Engineer: What is the target, and where on it does the binder sit?

Analyst: It is a RelE/ParE family toxin from Parabacteroides, the toxin half of a type II toxin-antitoxin system, in which a partner antitoxin normally keeps the toxin in check. The sequence may be only one domain of the protein. The binder is a nanobody, a single antibody domain that reaches its target mainly through three loops, CDR1 to CDR3.

Engineer: Here are the starting sequences, with positions counted straight along each chain rather than by an antibody scheme.
Target: MAYQVKWMPNAQSQRKEILYYGLQAFGLNAARKMRESIIHMADLLERNPYMGMQEPLLSHYTYTYRSFVFHANYKLVYRVDEATYTIIVVAIWDTRREPKSLANDIDL
Starting nanobody: QVKLQESGGGLVQPGESLTLSCAVSVRLFSLKDVGWYRQAPGKQREMVASILSSGITFYLDSVKGRFTVSRDNTKNTVKLQMNSLKPEDTAIYYCNAYRSTRTSSSNYWGQGTQVTVSS

Computed backbone of the complex, before any changes:
């Protein structure tokens, strides 16, 4: 079955913020590499929906959230909707931020 | 259409290293990515490492820092350097090539090479 990635509004905003920060702080080449990493990560995820580890910071919620680190300072946070074959990305999270803030940044 | 042949598997002691090699029958630049997957008995196949045509890499969290994927476009090979091997790394390791065009996408798999890390 073919899975498709869907980006929730907060995750879309976080993606834009990370790319903008990369451009401002480290220049165009760094921003392009980050974009390629995010695209590659999404493409791998569509082929490997369960490759992320269950996210301990979100273990008390109804959905099973998963994450994986794709950059030194960032991880993708998502869940799999088997009914629709959809991978729902809820955040790109800066791993240097306070862990409790993660739950506040996802819209569910 | 795309043929992949793995080599370099074997039996090793914990803490030792192995290098896996994947020979690819087409130019690596024509592939979106090449990756290494592993499957232990009774477990699902899991992605271990992937390398994009641009050189961007991704690793399973449990192997990050120990494994390194690399590509050699001249030799049409992709390698997986596996350092600090542990018994839980025991599995059949498969090379995978992913070709994606605007009109089609395909996954190609090798036959696998056994890696056994004694306990």
């Amino acid at each position: 079955m073919a899975y498709q990635v869907k980006w929730m509004p907060n995750a879309q905003s976080q993606r834009k913020e990370i790319l903008y920060y990369g451009l401002q702080a480290f220049g165009l080449n760094a921003a392009r590499k980050m974009r390629e990493s995010i695209i590659h990560m999404a493409d791998l995820l569509e082929r490997n929906p369960y490759m992320g580890m269950q996210e301990p910071l979100l273990s008390h919620y109804t959905y099973t959230y998963r994450s994986f680190v794709f950059h030194a300072n960032y991880k993708l946070v998502y869940r799999v909707d088997e009914a629709t074959y959809t991978i729902i990305v809820v955040a790109i999270w800066d791993t240097r931020r306070e862990p409790k803030s993660l739950a506040n940044d996802i819209d569910l | 259409q795309v043929k992949l042949q793995e080599s370099g598997g074997g039996l090793v002691q914990p803490g030792e290293s192995l290098t896996l090699s994947c020979a690819v029958s087409v130019r690596l630049f024509s592939l979106k990515d090449v990756g290494w997957y592993r499957q232990a008995p009774g477990k699902q196949r899991e992605m271990v490492a992937s390398i994009l045509s641009s050189g961007i890499t991704f690793y399973l969290d449990s192997v990050k820092g120990r494994f390194t994927v690399s590509r050699d476009n001249t030799k049409n090979t992709v390698k997986l350097q596996m350092n600090s091997l542990k018994p839980e790394d025991t599995a059949i390791y498969y090379c995978n090539a992913y070709r994606s065009t605007r009109t089609s996408s395909s996954n190609y798999w090798g036959q696998g090479t056994q890696v056994t890390v004694s306990s």

Analyst: The site is mostly helical. Target residues Lys33, Glu36, Ser37, His40, Met41, Asp43, Leu44 and Arg47 lie in helices, Asn48 and Met51 in loops, and Phe68, Val69 and Phe70 on strands. So a greasy patch around Leu44 and the phenylalanines is ringed by charged and polar groups. In the starting design, binder Asp33 in CDR1 forms a salt bridge with target Arg47, CDR2 covers much of the helix, and Tyr98 in CDR3 rests against Arg47. All of this is modelled: the structures, and every rise or fall in binding, are computed and not measured.

Engineer: The first mutant carries two CDR2 replacements, Ile56 to Val and Phe58 to Gln. How does it compare with the starting design?

Analyst: Predicted binding is improved, so this mutant becomes the current lead. Phe58 lay against the target's Leu44, Phe68 and Phe70. Gln58 touches His40, Leu44 and Phe70, and its side chain hydrogen-bonds to the backbone of Phe70. Position 56 goes from touching Glu36 alone to touching Lys33, Glu36 and Ser37, while binder Asp61 loses Met53. Glutamine's polarity probably suits the mixed surface at the patch's edge, but the pair can't be split.

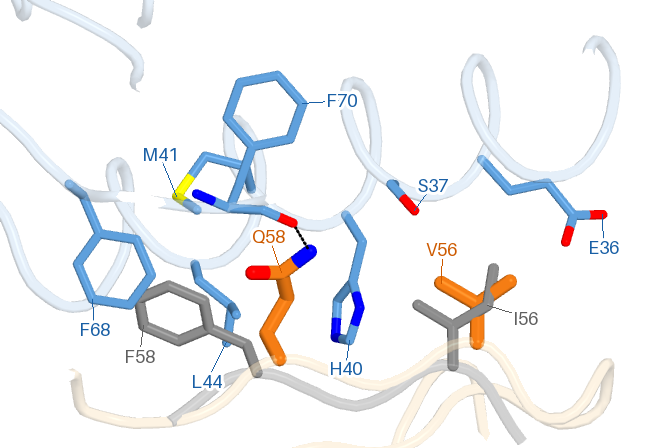
Ile56 to Val and Phe58 to Gln, with the old side chains gray, the new ones orange and the target's residues, including Glu36, His40, Leu44 and Phe70, blue. The close-ups each come from a single predicted structure, whose polar contacts are dashed; the text counts only contacts that most of the models share.

Engineer: Next, two CDR3 replacements on that lead: Tyr98 to His and Asn107 to Gly.

Analyst: A large predicted loss, so the current lead stays. Tyr98 rested against the target's Arg47; His98 still does, and adds a hydrogen bond to it. Asn107 was only at the fringe of Arg47, and Gly107 makes no lasting contact. Binder Met47 also loses target Leu44. These contacts don't account for so large a drop, and the two replacements can't be told apart.

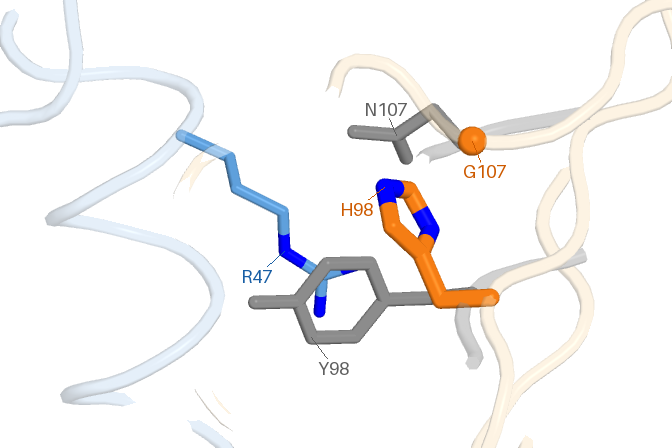
Tyr98 to His and Asn107 to Gly, with target Arg47.

Engineer: Then a single replacement in CDR2, Leu52 to Ile.

Analyst: This mutant scores above the current lead and takes its place. Leu52 touched only the target's His40, whereas Ile52 reaches both His40 and Glu36. Elsewhere, binder Lys32 now rests against target Asp43. The two side chains are equally greasy and equal in size, so the difference is presumably one of shape: isoleucine's branch sits closer to the main chain.

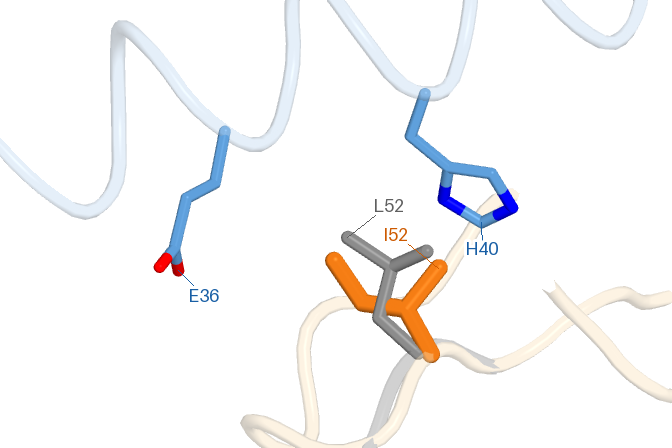
Leu52 to Ile, with target residues Glu36 and His40.

Engineer: In CDR1, Asp33 to Tyr?

Analyst: It is predicted to be highly damaging, and the lead is unchanged. In the lead, Asp33 lies against target His40 and holds a salt bridge with target Arg47. For Tyr33 the model finds no placement it can trust, so there are no new contacts to read. The likely problem is charge: tyrosine is neutral and can't replace aspartate's salt bridge to arginine.

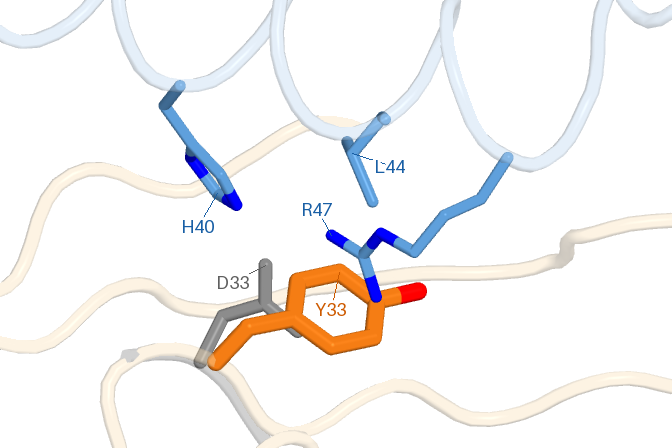
Asp33 to Tyr, laid onto the earlier design's pose, with target residues His40, Leu44 and Arg47.

Engineer: Back in CDR2, Ser54 to Val.

Analyst: Predicted affinity decreases, plainly but not drastically, and the mutant is dropped. Ser54 hydrogen-bonds to the target's Glu36. Val54 stays against the same glutamate but has only greasy contact to offer. A charged partner probably favors a polar side chain here.

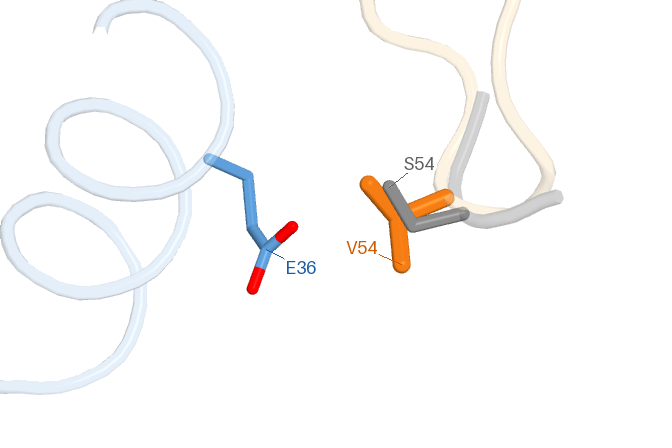
Ser54 to Val, with target Glu36.

Engineer: Two together in CDR2: Ser50 to Gly and Tyr59 to Arg.

Analyst: Predicted binding is sharply reduced, and the current lead holds. Ser50 hydrogen-bonds to target His40 and touches target Leu44, while Tyr59 only grazes target Phe68. The mutant has no dependable pose, so its contacts are unknown. Glycine has no side chain with which to replace serine's contacts, which may be part of the trouble, but the share due to Arg59 is unclear.

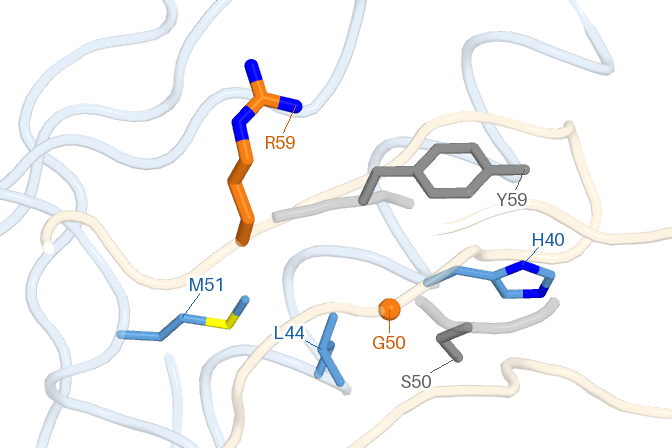
Ser50 to Gly and Tyr59 to Arg, with target residues His40, Leu44 and Met51.

Engineer: What about Ser50 to Ala on its own?

Analyst: That mutant scores below the current lead, by a clear margin, and isn't kept. Ala50 still touches target Leu44 but loses the hydrogen bond to target His40. Binder Asp33 gains a hydrogen bond to His40 and binder Asp61 reaches target Val69, yet Lys32 loses Asp43 and Met47 loses Leu44. The simplest inference is that serine's hydroxyl, which alanine lacks, is useful here.

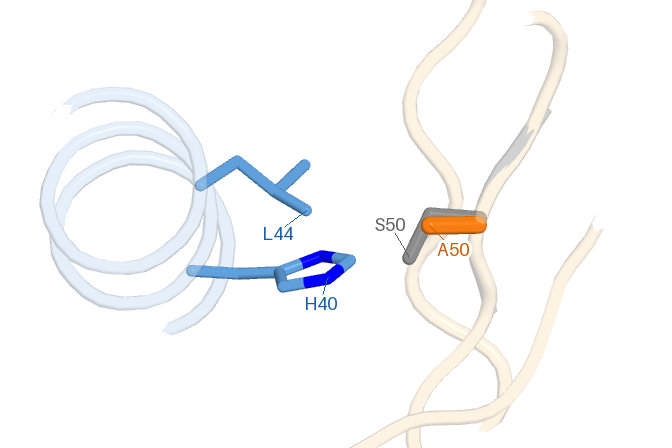
Ser50 to Ala, with target residues His40 and Leu44.

Engineer: Ser50 again, now to Thr, together with Tyr59 to Phe.

Analyst: A predicted loss, plain in size, so nothing carries forward. Thr50 keeps both the hydrogen bond to target His40 and the contact with target Leu44, and Phe59 stays at the edge of target Phe68 just as Tyr59 did. The contacts don't explain the result. Threonine's extra bulk is one possible cause, but this pair can't show it.

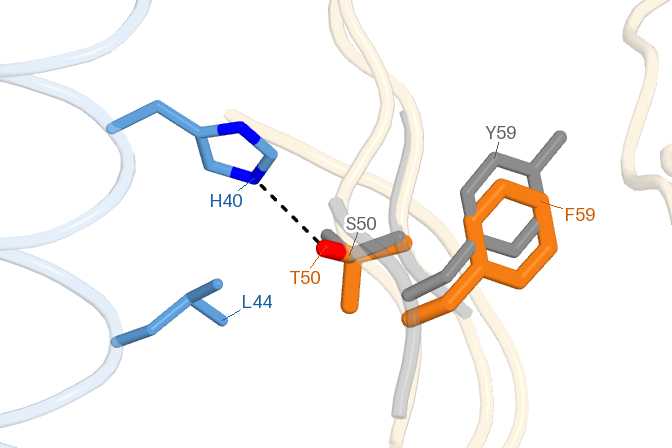
Ser50 to Thr and Tyr59 to Phe, with target residues His40 and Leu44.

Engineer: Now one replacement in each of two loops: Ile52 to Thr in CDR2 and Tyr98 to Lys in CDR3.

Analyst: Together they are predicted to be very damaging, and the lead stands. Thr52 keeps target His40 and hydrogen-bonds to target Glu36, where Ile52 touched both residues. Lys98 still lies against target Arg47, but brings a second positive charge close to it. Binder Lys32 also loses target Asp43. Repulsion between lysine and arginine is a likely contributor, though the effect of Thr52 isn't separated from it.

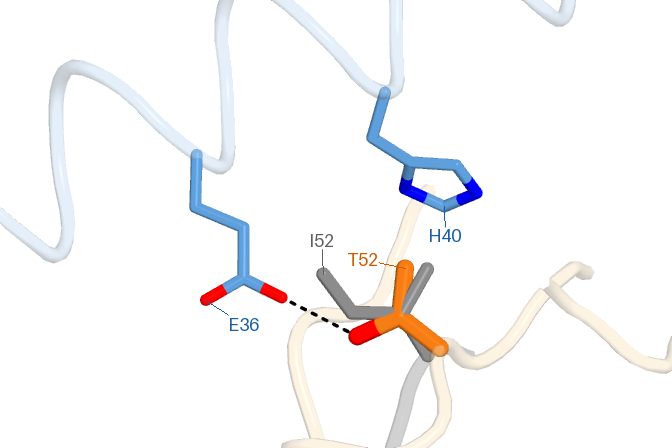
Ile52 to Thr, with target residues Glu36 and His40.

Engineer: Gln58 to Ile, alone?

Analyst: Predicted binding is essentially unchanged, so the current lead keeps its glutamine. Ile58 gives up the hydrogen bond to the backbone of target Phe70 and the contact with that residue's side. It keeps His40 and Leu44 and adds Met41 and Phe68, all on the target. Greasy contact seems to make up for the lost polar one, which fits a position at the border of the patch.

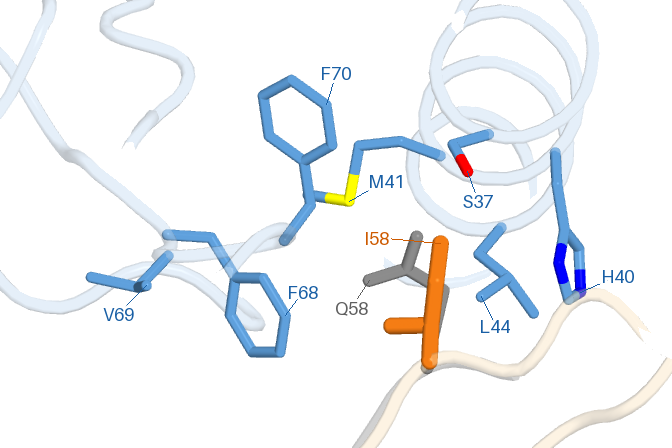
Gln58 to Ile, with target residues including His40, Met41, Leu44, Phe68 and Phe70.

Engineer: And Ser50 to Thr without any change at position 59?

Analyst: It is predicted to be unfavorable by a plain margin, so serine stays. Thr50 again keeps its hydrogen bond to target His40 and its contact with target Leu44; the listed change is that binder Lys32 loses target Asp43. This mutant shows that threonine is enough by itself to lower the prediction. Its added methyl group may be a little too bulky here.

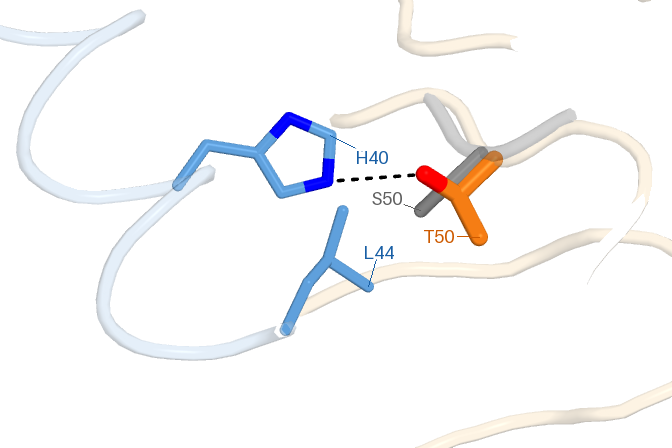
Ser50 to Thr, with target residues His40 and Leu44.

Engineer: Another CDR2 pair: Ile51 to Tyr and Ser54 to Asp.

Analyst: The predicted loss is large, and the mutant is set aside. Residue 51 is at the margin of target His40 before and after. Asp54 loses Ser54's hydrogen bond to target Glu36 and ends up only loosely near target Lys33, while binder Met47 loses target Leu44. Aspartate and glutamate are both negative, so repulsion is a reasonable suspicion, but Tyr51 may share the blame.

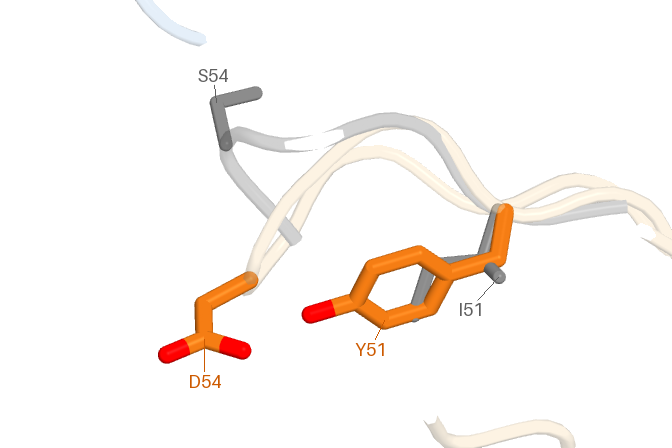
Ser54 to Asp and Ile51 to Tyr, with the old binder laid onto the new pose and no target residue close enough to be drawn.

Engineer: Asp33 once more, this time to Ile.

Analyst: Predicted affinity decreases greatly, and the lead remains. The whole binder settles in a different pose, with Ile33 against the target's Phe68 and Phe70 instead of near His40 and Arg47. A greasy side chain can't form the salt bridge with arginine, and it plausibly does better beside the phenylalanines.

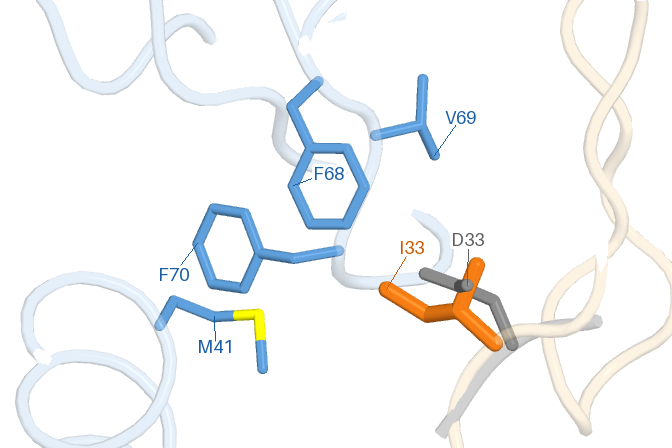
Asp33 to Ile, with the old binder laid onto the new pose and target residues Met41, Phe68, Val69 and Phe70.

Engineer: Ser54 to Asp returns, now with Tyr98 to Glu.

Analyst: This mutant scores far below the current lead and isn't adopted. The prediction offers no trustworthy position for either new side chain. Glu98 might have been expected to attract target Arg47, yet the pair fares badly. Asp54 would again put a negative charge near target Glu36, a possible cause, but the two effects can't be separated.

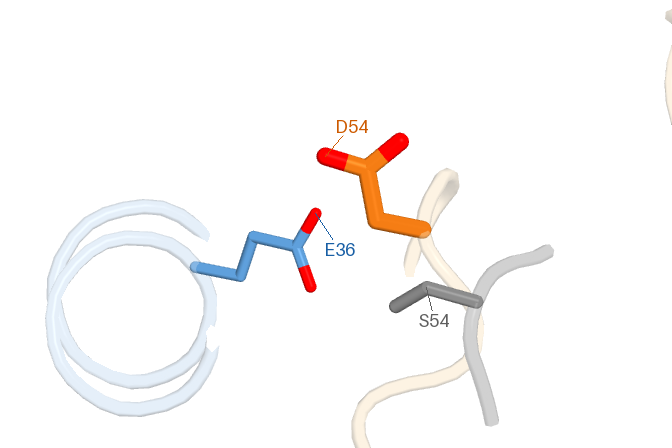
Ser54 to Asp, laid onto the earlier design's pose, with target Glu36.

Engineer: Asp33 to Gly?

Analyst: Another large predicted loss, with no change of lead. Gly33 has no lasting contact with the target, so both the salt bridge to Arg47 and the contact with His40 go. Binder Asn96 gains a hydrogen bond to target Arg47, and binder Thr101 gains one to target Glu46 and touches target Asp43, while Lys32 loses Asp43. Those new contacts evidently don't compensate, probably because none restores the missing negative charge beside Arg47.

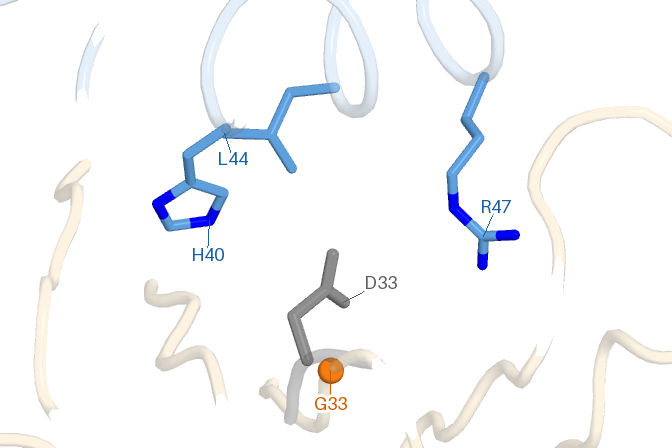
Asp33 to Gly, with target residues His40, Leu44 and Arg47.

Engineer: Gln58 to Ser, paired with Tyr98 to Glu.

Analyst: Predicted binding is much reduced, and the lead is kept. There is again no reliable pose. Serine is much shorter than glutamine and may not span the same surface, but Glu98 is present too, so neither replacement can be blamed alone.

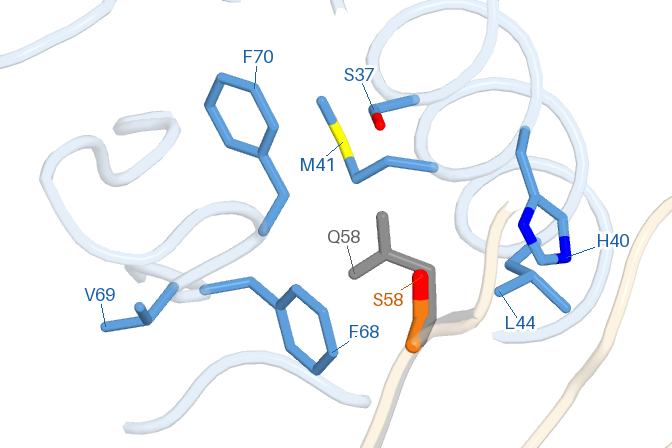
Gln58 to Ser, laid onto the earlier design's pose, with target residues including His40, Leu44, Phe68 and Phe70.

Engineer: Gln58 to Asp in CDR2, with Asn96 to Tyr in CDR3?

Analyst: The pair is predicted to be severely damaging, so it goes no further. Asn96 only skirts target Arg47 in the lead, while Gln58 is well engaged. The mutant's own contacts can't be read, as its pose is unreliable. A short, charged aspartate is a poor match for a largely greasy patch, though Tyr96 could matter as well.

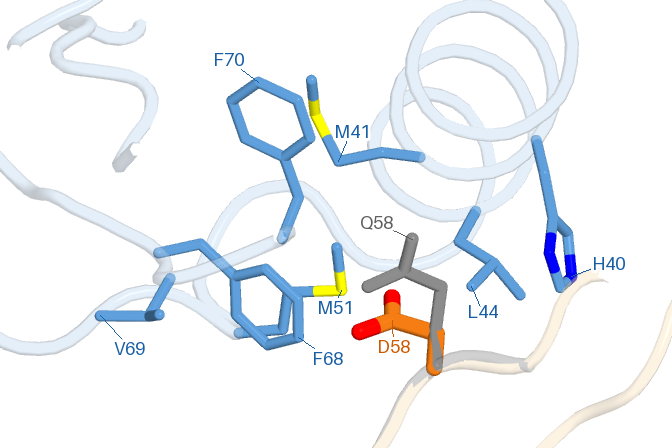
Gln58 to Asp, laid onto the earlier design's pose, with target residues including His40, Leu44, Phe68 and Phe70.

Engineer: And Tyr98 to Thr, by itself?

Analyst: A plain predicted loss, and the current lead stays in place. Thr98 still touches target Arg47, and binder Asp61 picks up target Met53. Threonine is smaller and has no aromatic ring, so it probably covers the arginine less well.

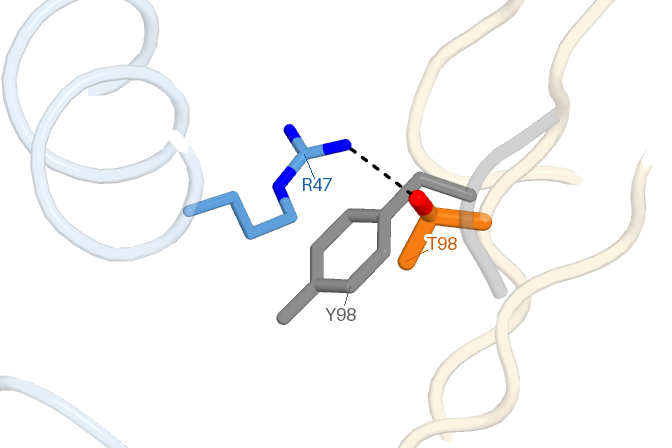
Tyr98 to Thr, with target Arg47.

Engineer: So which design comes out on top?

Analyst: The one carrying Ile56 to Val, Phe58 to Gln and Leu52 to Ile. It has a large predicted gain over the starting design, and its modelled interface is confident. Whether it truly binds is unknown.
Best design: QVKLQESGGGLVQPGESLTLSCAVSVRLFSLKDVGWYRQAPGKQREMVASIISSGVTQYLDSVKGRFTVSRDNTKNTVKLQMNSLKPEDTAIYYCNAYRSTRTSSSNYWGQGTQVTVSS

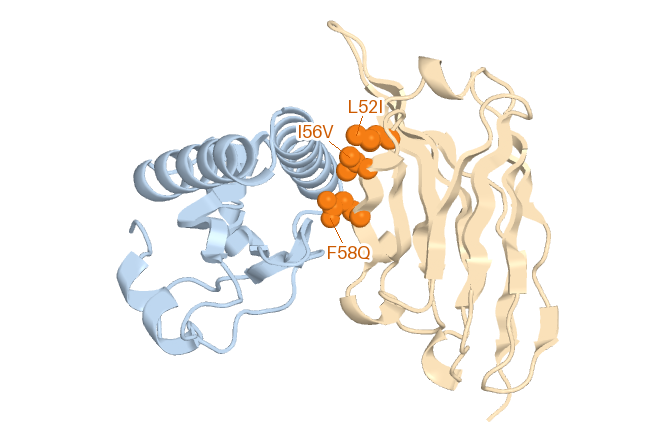
The whole complex, with the target pale blue, the binder pale orange and the side chains that differ from the start shown as orange spheres.

Engineer: What does this target want from a binder?

Analyst: Above all, the predictions favor a negative charge facing target Arg47. Asp33 provides it, and tyrosine, isoleucine and glycine there each bring a large predicted loss on their own. Beside it, position 98 favors tyrosine: threonine alone is worse, and histidine, lysine and glutamate all appear in mutants that do badly, though always with a second replacement.

Along the helix, position 50 favors a small side chain with a hydroxyl. Alanine loses the hydrogen bond to target His40, and threonine keeps it but still scores lower. Position 54 favors serine, which hydrogen-bonds to target Glu36; valine is worse, and aspartate appears only in pairs with large losses, so avoiding a negative charge there is sensible but unproven. Position 52 favors isoleucine over leucine, while threonine has been tried only alongside Lys98.

At the greasy patch, position 58 favors a side chain long enough to cover it. Glutamine and isoleucine are predicted to be equivalent, while serine and aspartate occur only in failing pairs. Valine at 56 belongs to the improved pair, so its own share is unknown.

Engineer: And the general lesson?

Analyst: Match the charges at the rim, keep the side chains that touch the helix at the right size, and don't judge a replacement by its contacts alone. Thr50 keeps serine's contacts and is still predicted to bind less well.